Mutating a minibinder against a Chryseolinea lipocalin-like protein

The target was the lipocalin-like domain-containing protein from Chryseolinea.

Target sequence: MKHLNRVFTLLILVSAALSFNGCKKDENKQSEEETQLNKLKSDQWTLTSAADPSDRTAEYPGMKLTISGNFTEGGTYHYTSTATSWPSVSPWKKEDDWKFQPAAISSGIVRQSDLQAMDYTLSNSDKTLTIHFTYSGPGFNNGRTESVEGDWTFVFTRP

Starting binder sequence: NDEEEEEEKARILIRLIRDLIDMNEILRAAIRKIREAAEELEEAEEEEEDEEEEEEAEERLRYLMRNYRRLLRLARKYIRSVLPDIINILRQ

Backbone model:
């Protein structure tokens, strides 16, 4: 514990000093974070399945997901969701802020209202978005303490 | 050669430090959520007439603490994976 604190303190001091060295980057290169954000923002996503692992897709009829926010390294972004109706108890919050997981930009996000970590995968030429997380907490959408537990997967597609 | 190598080491170190700073910010946000939930539980305990509200506040607090522990495990995993690289860079 003492060694970790000392290393962390030293790294913070080094970071402050290095922040003034203009990094020499190729001027047209996008960071990994900007690249992934652009993929996620590129279109509106349509739910194709939801499972805990039992099929729950019918509980989210017509669900659409839209991702927004201006890129900033380490930034906080936003999402909104719409559906014809919502289940009374769900691990999916309709709208929230989110961030990429540090050092896991291509595979992890953190929902900000409750700091729930989630895995994500882009596949099928970045036209399929899979969000996966193990959940054991209160459900959203009804204001009660009813527990929602499961190994949840939400799959979205775009055109 | 030597200038390019030193520039590359600096870029690697800066990125590792930025990731650590970003992880720390997420962990601090989780602690703030826990503090807020603890305050809500304390308020619910002062209201004698609503045992359901107290149970909901307590459940939310426990849930947020589980999320914090999960994030802490992710941070520890990252630190273990990069610590050798940091030590190697600093020794040179």
């Amino acid at each position: 514990m003492k060694h970790l604190n000392r290393v962390f303190t030293l790294l913070i001091l080094v970071s402050a000093a290095l922040s003034f060295n203009g990094c020499k980057k190729d001027e047209n290169k996008q960071s990994e974070e900007e690249t992934q954000l652009n993929k996620l923002k590129s279109d509106q996503w349509t739910l194709t399945s939801a499972a805990d692992p039992s099929d729950r897709t019918a509980e989210y009829p017509g669900m659409k997901l839209t991702i927004s926010g201006n890129f900033t390294e380490g930034g906080t972004y936003h999402y909104t969701s719409t559906a014809t109706s919502w289940p009374s108890v769900s691990p999916w919050k309709k709208e929230d802020d989110w961030k990429f997981q540090p050092a896991a930009i291509s595979s992890g996000i953190v929902r900000q209202s409750d700091l729930q970590a989630m895995d994500y995968t882009l596949s099928n030429s970045d036209k399929t978005l899979t969000i996966h997380f193990t959940y054991s907490g209160p459900g959203f959408n009804n204001g009660r303490t009813e527990s929602v537990e499961g190994d949840w997967t939400f799959v979205f597609t775009r055109p | 050669n030597d200038e390019e190598e030193e520039e590359e080491k600096a870029r690697i170190l800066i990125r590792l430090i930025r990731d650590l700073i970003d992880m720390n910010e997420i962990l601090r946000a989780a602690i703030r959520k826990i503090r807020e939930a603890a305050e809500e539980l304390e308020e619910a305990e002062e209201e004698e007439e609503d045992e359901e509200e107290e149970e909901e506040a307590e459940e939310r607090l426990r849930y947020l603490m589980r999320n914090y522990r999960r994030l802490l495990r992710l941070a520890r995993k990252y630190i273990r994976s990069v610590l050798p690289d940091i030590i190697n860079i600093l020794r040179q």

Every structure and outcome here reflects a computed view of the interface, and none was measured in a laboratory.

The first mutant, N67S/L71Y, changed two residues on the binder's second helix. Both had rested against target Leu115, and Asn67 also hydrogen-bonded to the backbone of target Asp114. The mutant came out far behind the starting design in the prediction. Ser67 kept the hydrogen bond, but Tyr71 only grazed target Pro102 and Val110, and the binder shifted. Both positions lost their packing on Leu115, as did binder Lys33, so uncovering that hydrophobic side chain was a likely cause.

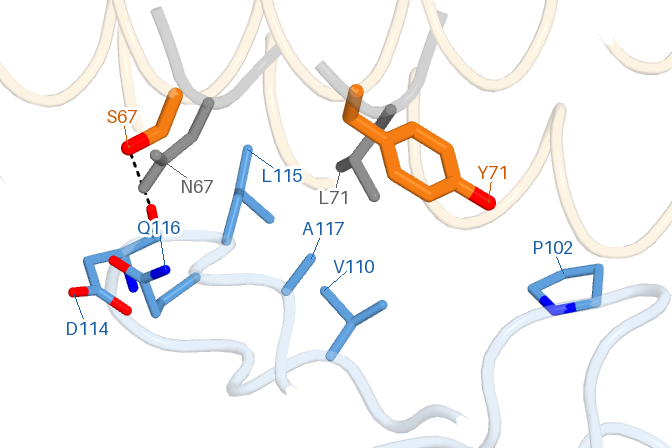
N67S/L71Y near target Pro102, Val110, Asp114 and Leu115, with old side chains in gray, new ones in orange and target residues in blue. These views use one predicted model apiece and draw its polar contacts as dashes; a bond that most other predictions lack is treated as absent in the text.

M23L/K33R altered the first helix, where Met23 had touched target Pro102 and Lys33 had lain against target Ser113 and Leu115. The result was a large predicted loss. Leu23 still met Pro102, while Arg33 kept Leu115, left Ser113 and hydrogen-bonded to the backbone of target Gln112. These modest changes did not explain so large a drop.

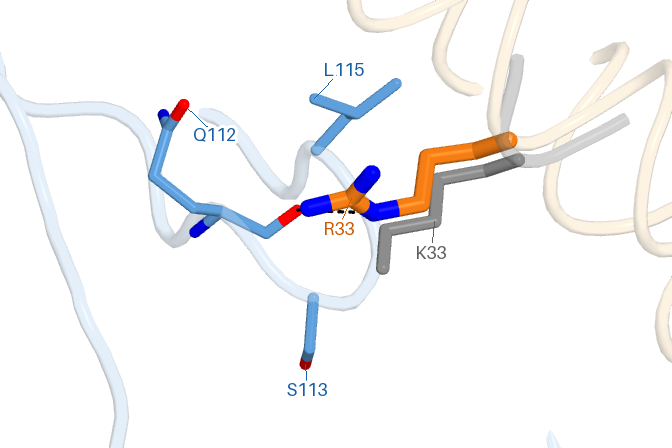
K33R beside target Gln112, Ser113 and Leu115.

In E7S/I14F, also on the first helix, Glu7 had made no lasting contact and Ile14 had only brushed target Cys23. The prediction was essentially unchanged, and the starting design remained the running best. Neither new side chain settled on the target, although binder Tyr68 picked up target Met1. Both positions probably lay too far toward the edge to matter much.

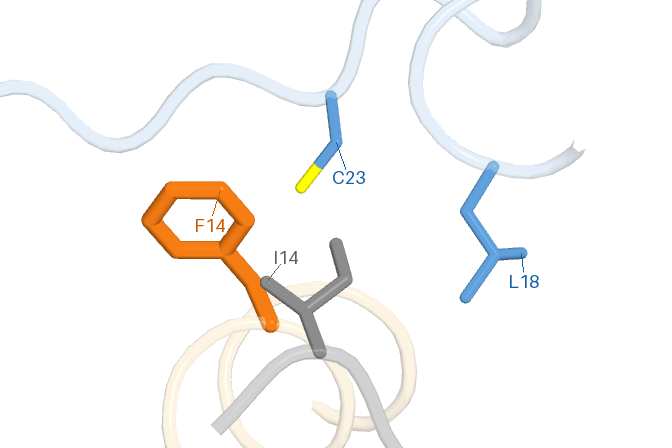
I14F with target Leu18 and Cys23.

A30F/E55H replaced Ala30, which sat on the first helix against target Leu115, and Glu55, which skimmed target Thr145 from the second. The pair was expected to hurt badly, and the binder could no longer be placed reliably on the target. A phenyl ring may not have fitted where a methyl group had been, though the effect of His55 could not be separated out.

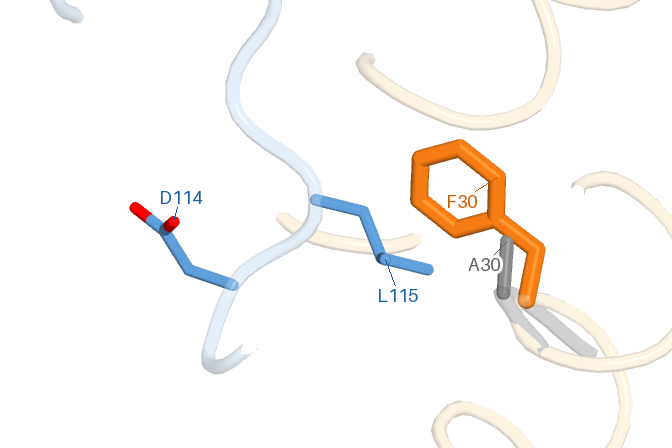
A30F next to target Asp114 and Leu115.

R18V/A30N again changed the alanine facing target Leu115, together with first-helix Arg18, which had no stable partner. This mutant fell far behind in the prediction and gave no trustworthy arrangement of the complex. Asparagine is larger and more polar than alanine, and a leucine side chain offers it no hydrogen bonds, which made position 30 a plausible culprit.

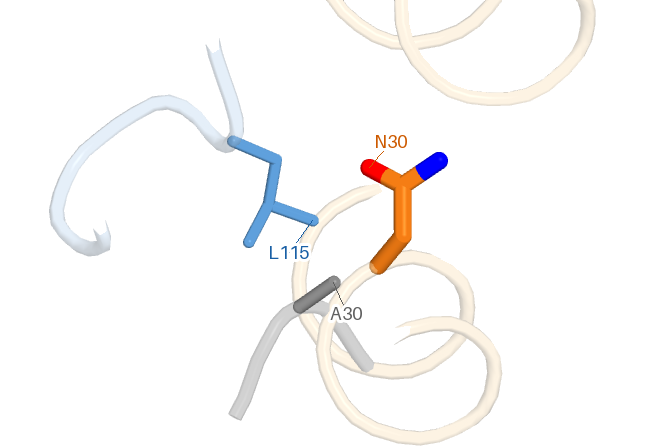
A30N facing target Leu115.

A30L/Y63R combined a mutation of the same alanine with one on the second helix. There, Tyr63 had hydrogen-bonded to target Asp114 and Gln116 and lain along the target stretch from Tyr135 to Pro138. A large predicted loss followed, with the binding geometry unresolved. Replacing the tyrosine may have contributed, but every mutant that enlarged Ala30, whether with an aromatic, polar or aliphatic group, had fared alike. That pattern suggested a lack of room.

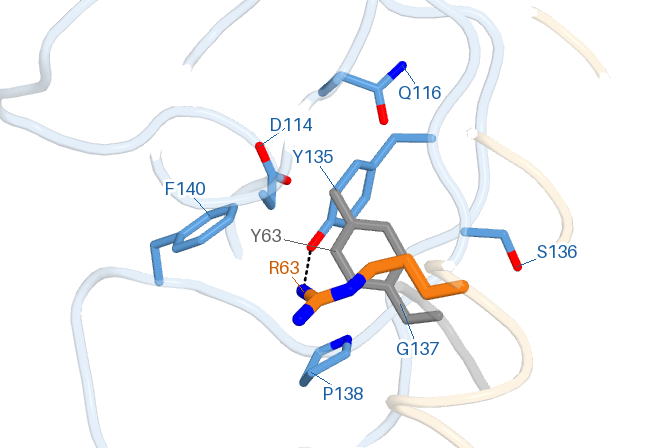
Y63R among target Asp114, Gln116 and the stretch from Tyr135 to Pro138.

L64K/Y78T changed second-helix residues that had leaned on target Asp114 and Ala103, respectively. It came out about level with the starting design in the prediction and was not kept. Lys64 found no steady partner, despite the acidic residue its predecessor had touched, and Thr78 scarcely reached target Pro102 and Ala103. The binder shifted, giving up contacts with target Phe8, Ser15 and Lys99 while adding others with Pro102 and Leu115. Those exchanges may have cancelled out.

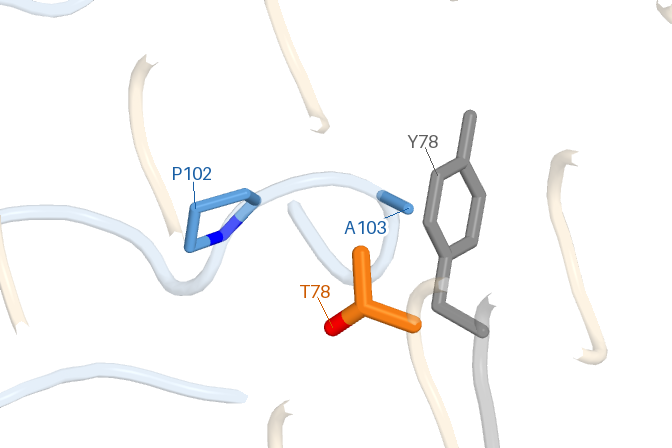
Y78T near target Pro102 and Ala103.

E59M/R66V also lay on the second helix. Glu59 had lacked a stable contact, while Arg66 had hydrogen-bonded to target Ser136, including its backbone. The mutant came out ahead in the prediction and became the running best. Met59 packed against target Pro138, Thr145 and Ser147, and binder Arg18 reached target Glu73. Val66 only grazed Ser136, and binder Tyr63 lost its packing there and its hydrogen bond to target Gln116. A flexible, nonpolar methionine against the target loop plausibly outweighed the lost hydrogen bonds, but neither mutation was tested alone.

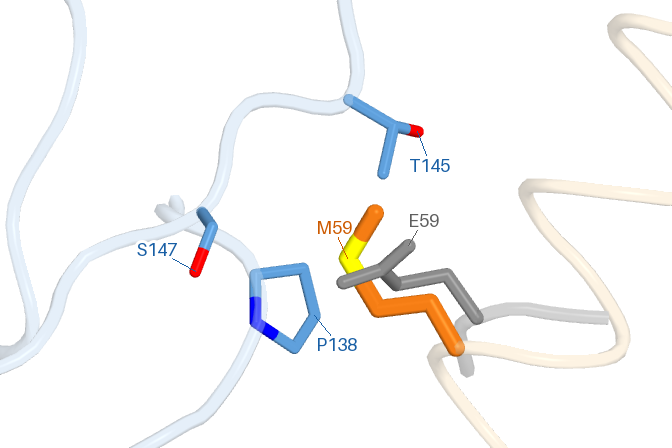
E59M with target Pro138, Thr145 and Ser147.

On that background, I17V/R70K changed first-helix Ile17, which by then had no persistent contact, and second-helix Arg70, which lightly touched target Gln116, Ala117 and Thr134. The prediction hardly moved, and the running best stood. Val17 met target Ser15 and Lys70 hydrogen-bonded to the backbone of Thr134, while binder Arg18 lost its packing on target Glu73. Each mutation preserved its residue's chemical character, which probably limited the effect.

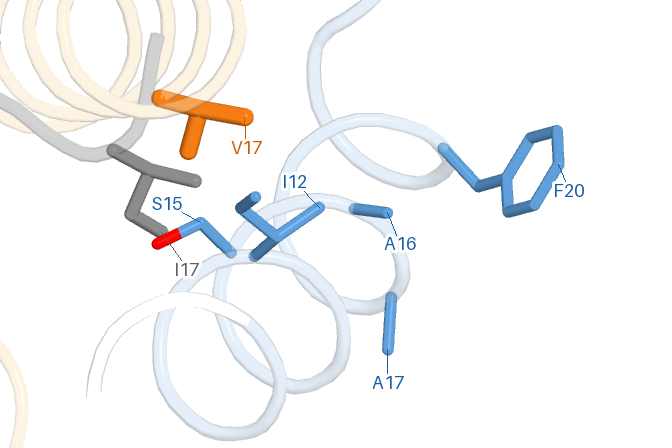
I17V near target Ile12, Ser15 and Phe20.

M23F/I26L changed neighbors on one face of the first helix. Both had touched target Pro102, and Ile26 also touched target Lys99. This was a predicted gain, and both mutations joined E59M/R66V in the running best. Phe23 stayed on Pro102, and Leu26 covered Lys99, Pro102 and target Val110, recovering a Val110 contact seen in the starting design. Binder Ala29 also settled against target Leu115. Aromatic rings often stack well on proline, and leucine branches farther from the backbone than isoleucine, so the pair may have fitted this patch more snugly.

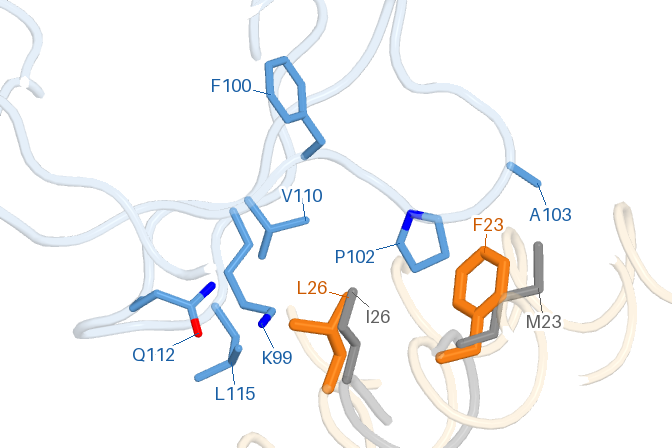
M23F/I26L around target Lys99, Pro102 and Val110.

E7A/D19T removed two acidic side chains from the first helix, where Glu7 had brushed target Lys24 and Asp19 had rested on target Ala103. It was expected neither to help nor to hurt, and was set aside. Ala7 had no lasting contact, while Thr19 reached target Pro102 as well as Ala103. The second helix added contacts with target Thr145 and Glu146, but binder Ala29 and Ala30 came off target Leu115, perhaps offsetting the additions.

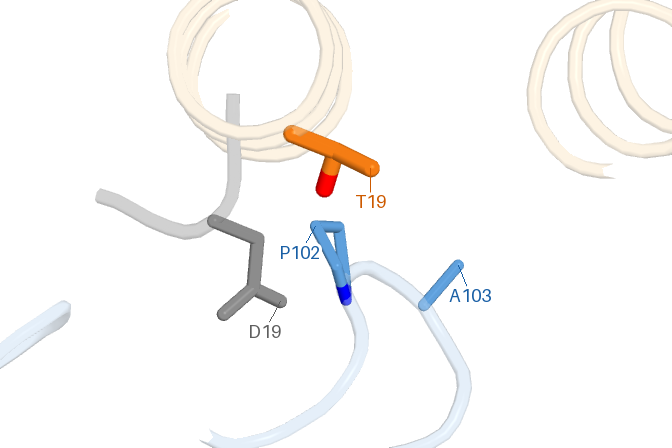
D19T beside target Pro102 and Ala103.

I14R/D19T paired the same change at Asp19 with replacement of Ile14, which in the running best lay against target Leu18. The prediction showed no clear difference, and neither mutation was retained. Thr19 again spanned target Pro102 and Ala103, whereas Arg14 only skimmed target Ser19, Lys24 and Lys25. As the binder shifted, its Leu13 took over the contact with Leu18, which may have made the isoleucine dispensable.

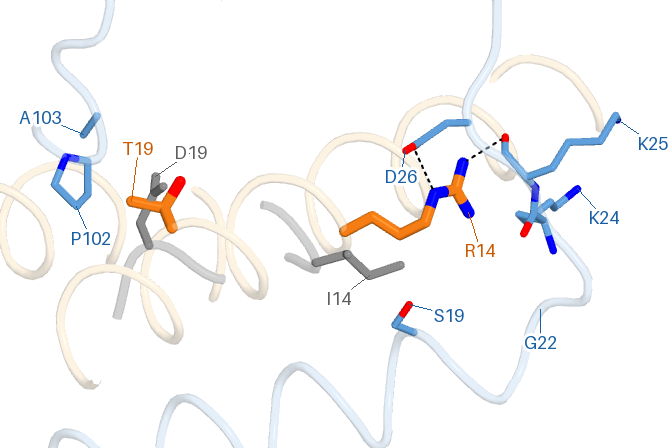
I14R/D19T with target Ser19, Lys24, Lys25, Pro102 and Ala103.

In I17L/E56Y, Ile17 had been touching target Val14, and second-helix Glu56 had been touching target Thr145. The mutant roughly tied with the running best in the prediction and was not carried forward. Tyr56 lay on target Pro138, but Leu17 merely grazed target Ser15. Binder Ile14 and Met59 also lost target Leu18 and Ser147, respectively, so packing seemed to have been redistributed with little net benefit.

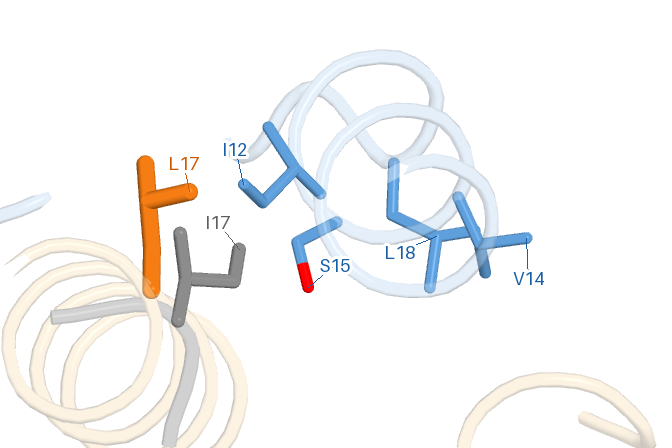
I17L near target Val14, Ser15 and Leu18.

E58R/Y63G changed second-helix Glu58, which had no steady partner, and Tyr63, which still hydrogen-bonded to target Asp114 and covered target Tyr135 through Pro138. Despite the loss of the whole ring, the prediction stayed about even, and the running best was unchanged. Arg58 remained free, and Gly63 hardly reached target Ser136 and Gly137. The binder moved, however, bringing its Glu56 and Arg60 onto Pro138 and its Arg62 into a salt bridge with target Glu149. These contacts may have compensated, a reminder that a residue with a broad footprint need not be essential.

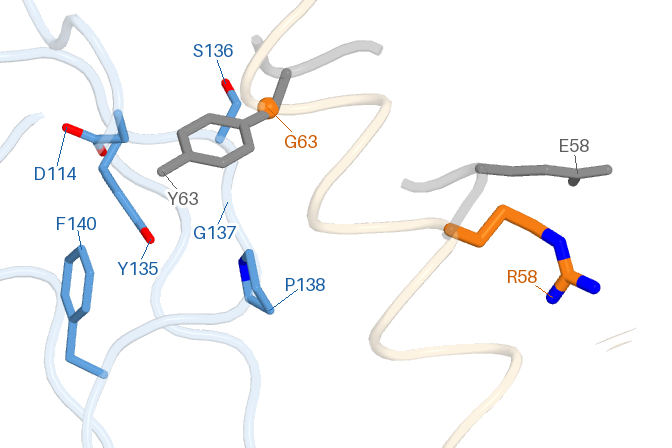
E58R/Y63G with target Asp114, Ser136, Gly137 and Pro138.

I14W/Y63I replaced the isoleucine on target Leu18 and the same tyrosine between target Asp114 and Pro138. It came out behind in the prediction. Trp14 met target Asp26, and Ile63 retained only Pro138. In the shifted complex, binder Lys33 gained a hydrogen bond to the backbone of target Gln112, but binder Ala29, Asn67 and Arg70 lost target Leu115, Gln116 and Ala117, respectively. Since glycine had been tolerated at position 63, the missing tyrosine was an insufficient explanation. Either new side chain might have eased the binder away from that target strand.

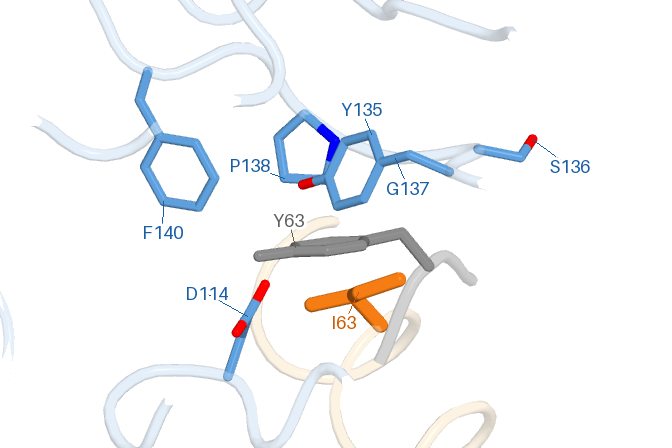
Y63I beside target Asp114 and the stretch from Tyr135 to Pro138.

D19T/E56Y combined mutations at Asp19, which had touched target Ala103, and Glu56, which had touched target Thr145. There was no clear predicted gain or loss, and the pair was not adopted. Thr19 covered target Pro102 and Ala103, Tyr56 met target Pro138 and Arg144, and binder Glu55 took up Thr145. Binder Ile14 and Arg70 lost target Leu18 and Ala117, possibly balancing the new packing.

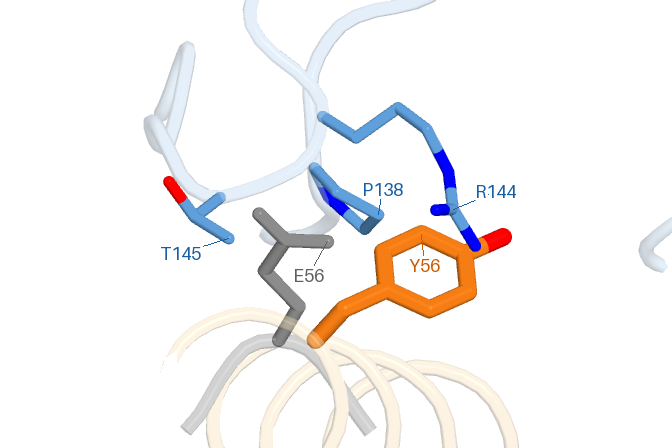
E56Y among target Pro138, Arg144 and Thr145.

The best design overall carried M23F/I26L/E59M/R66V. It came out ahead of the starting design in the prediction, with a confidently modelled interface.

Final binder sequence: NDEEEEEEKARILIRLIRDLIDFNELLRAAIRKIREAAEELEEAEEEEEDEEEEEEAEMRLRYLMVNYRRLLRLARKYIRSVLPDIINILRQ

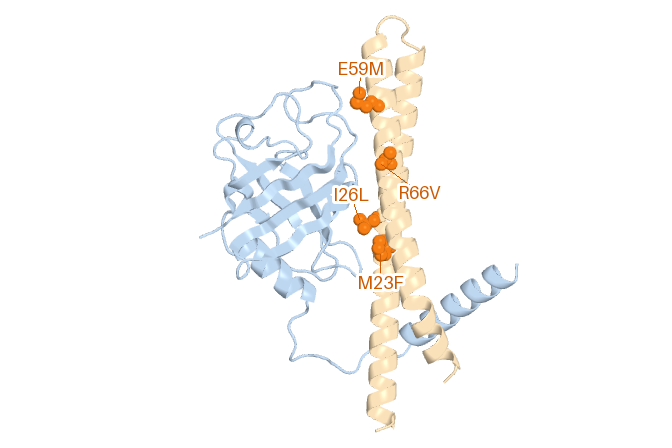
The whole final complex, with the target in pale blue, the binder in pale orange and the side chains that differ from the start as orange spheres.

The predictions favored a binder that covered three parts of this target. Around target Leu115, they favored a small Ala30 flanked by binder Ala29, Lys33 and Leu71, with Asn67 hydrogen-bonding to the backbone of target Asp114. At target Lys99, Pro102 and Val110, they favored an aromatic Phe23 together with an aliphatic Leu26. At the target loop bearing Pro138 and Ser147, they favored nonpolar Met59, introduced alongside Val66. Binder Tyr63 bridged Asp114 and this loop, although one repositioned mutant managed without it.

The predictions argued against larger side chains at binder position 30 and against the pairs N67S/L71Y, M23L/K33R and I14W/Y63I. Extra contacts from Thr19 or Tyr56 brought no predicted advantage. Because mutations always came in pairs, these preferences were better supported for the combinations than for any single residue.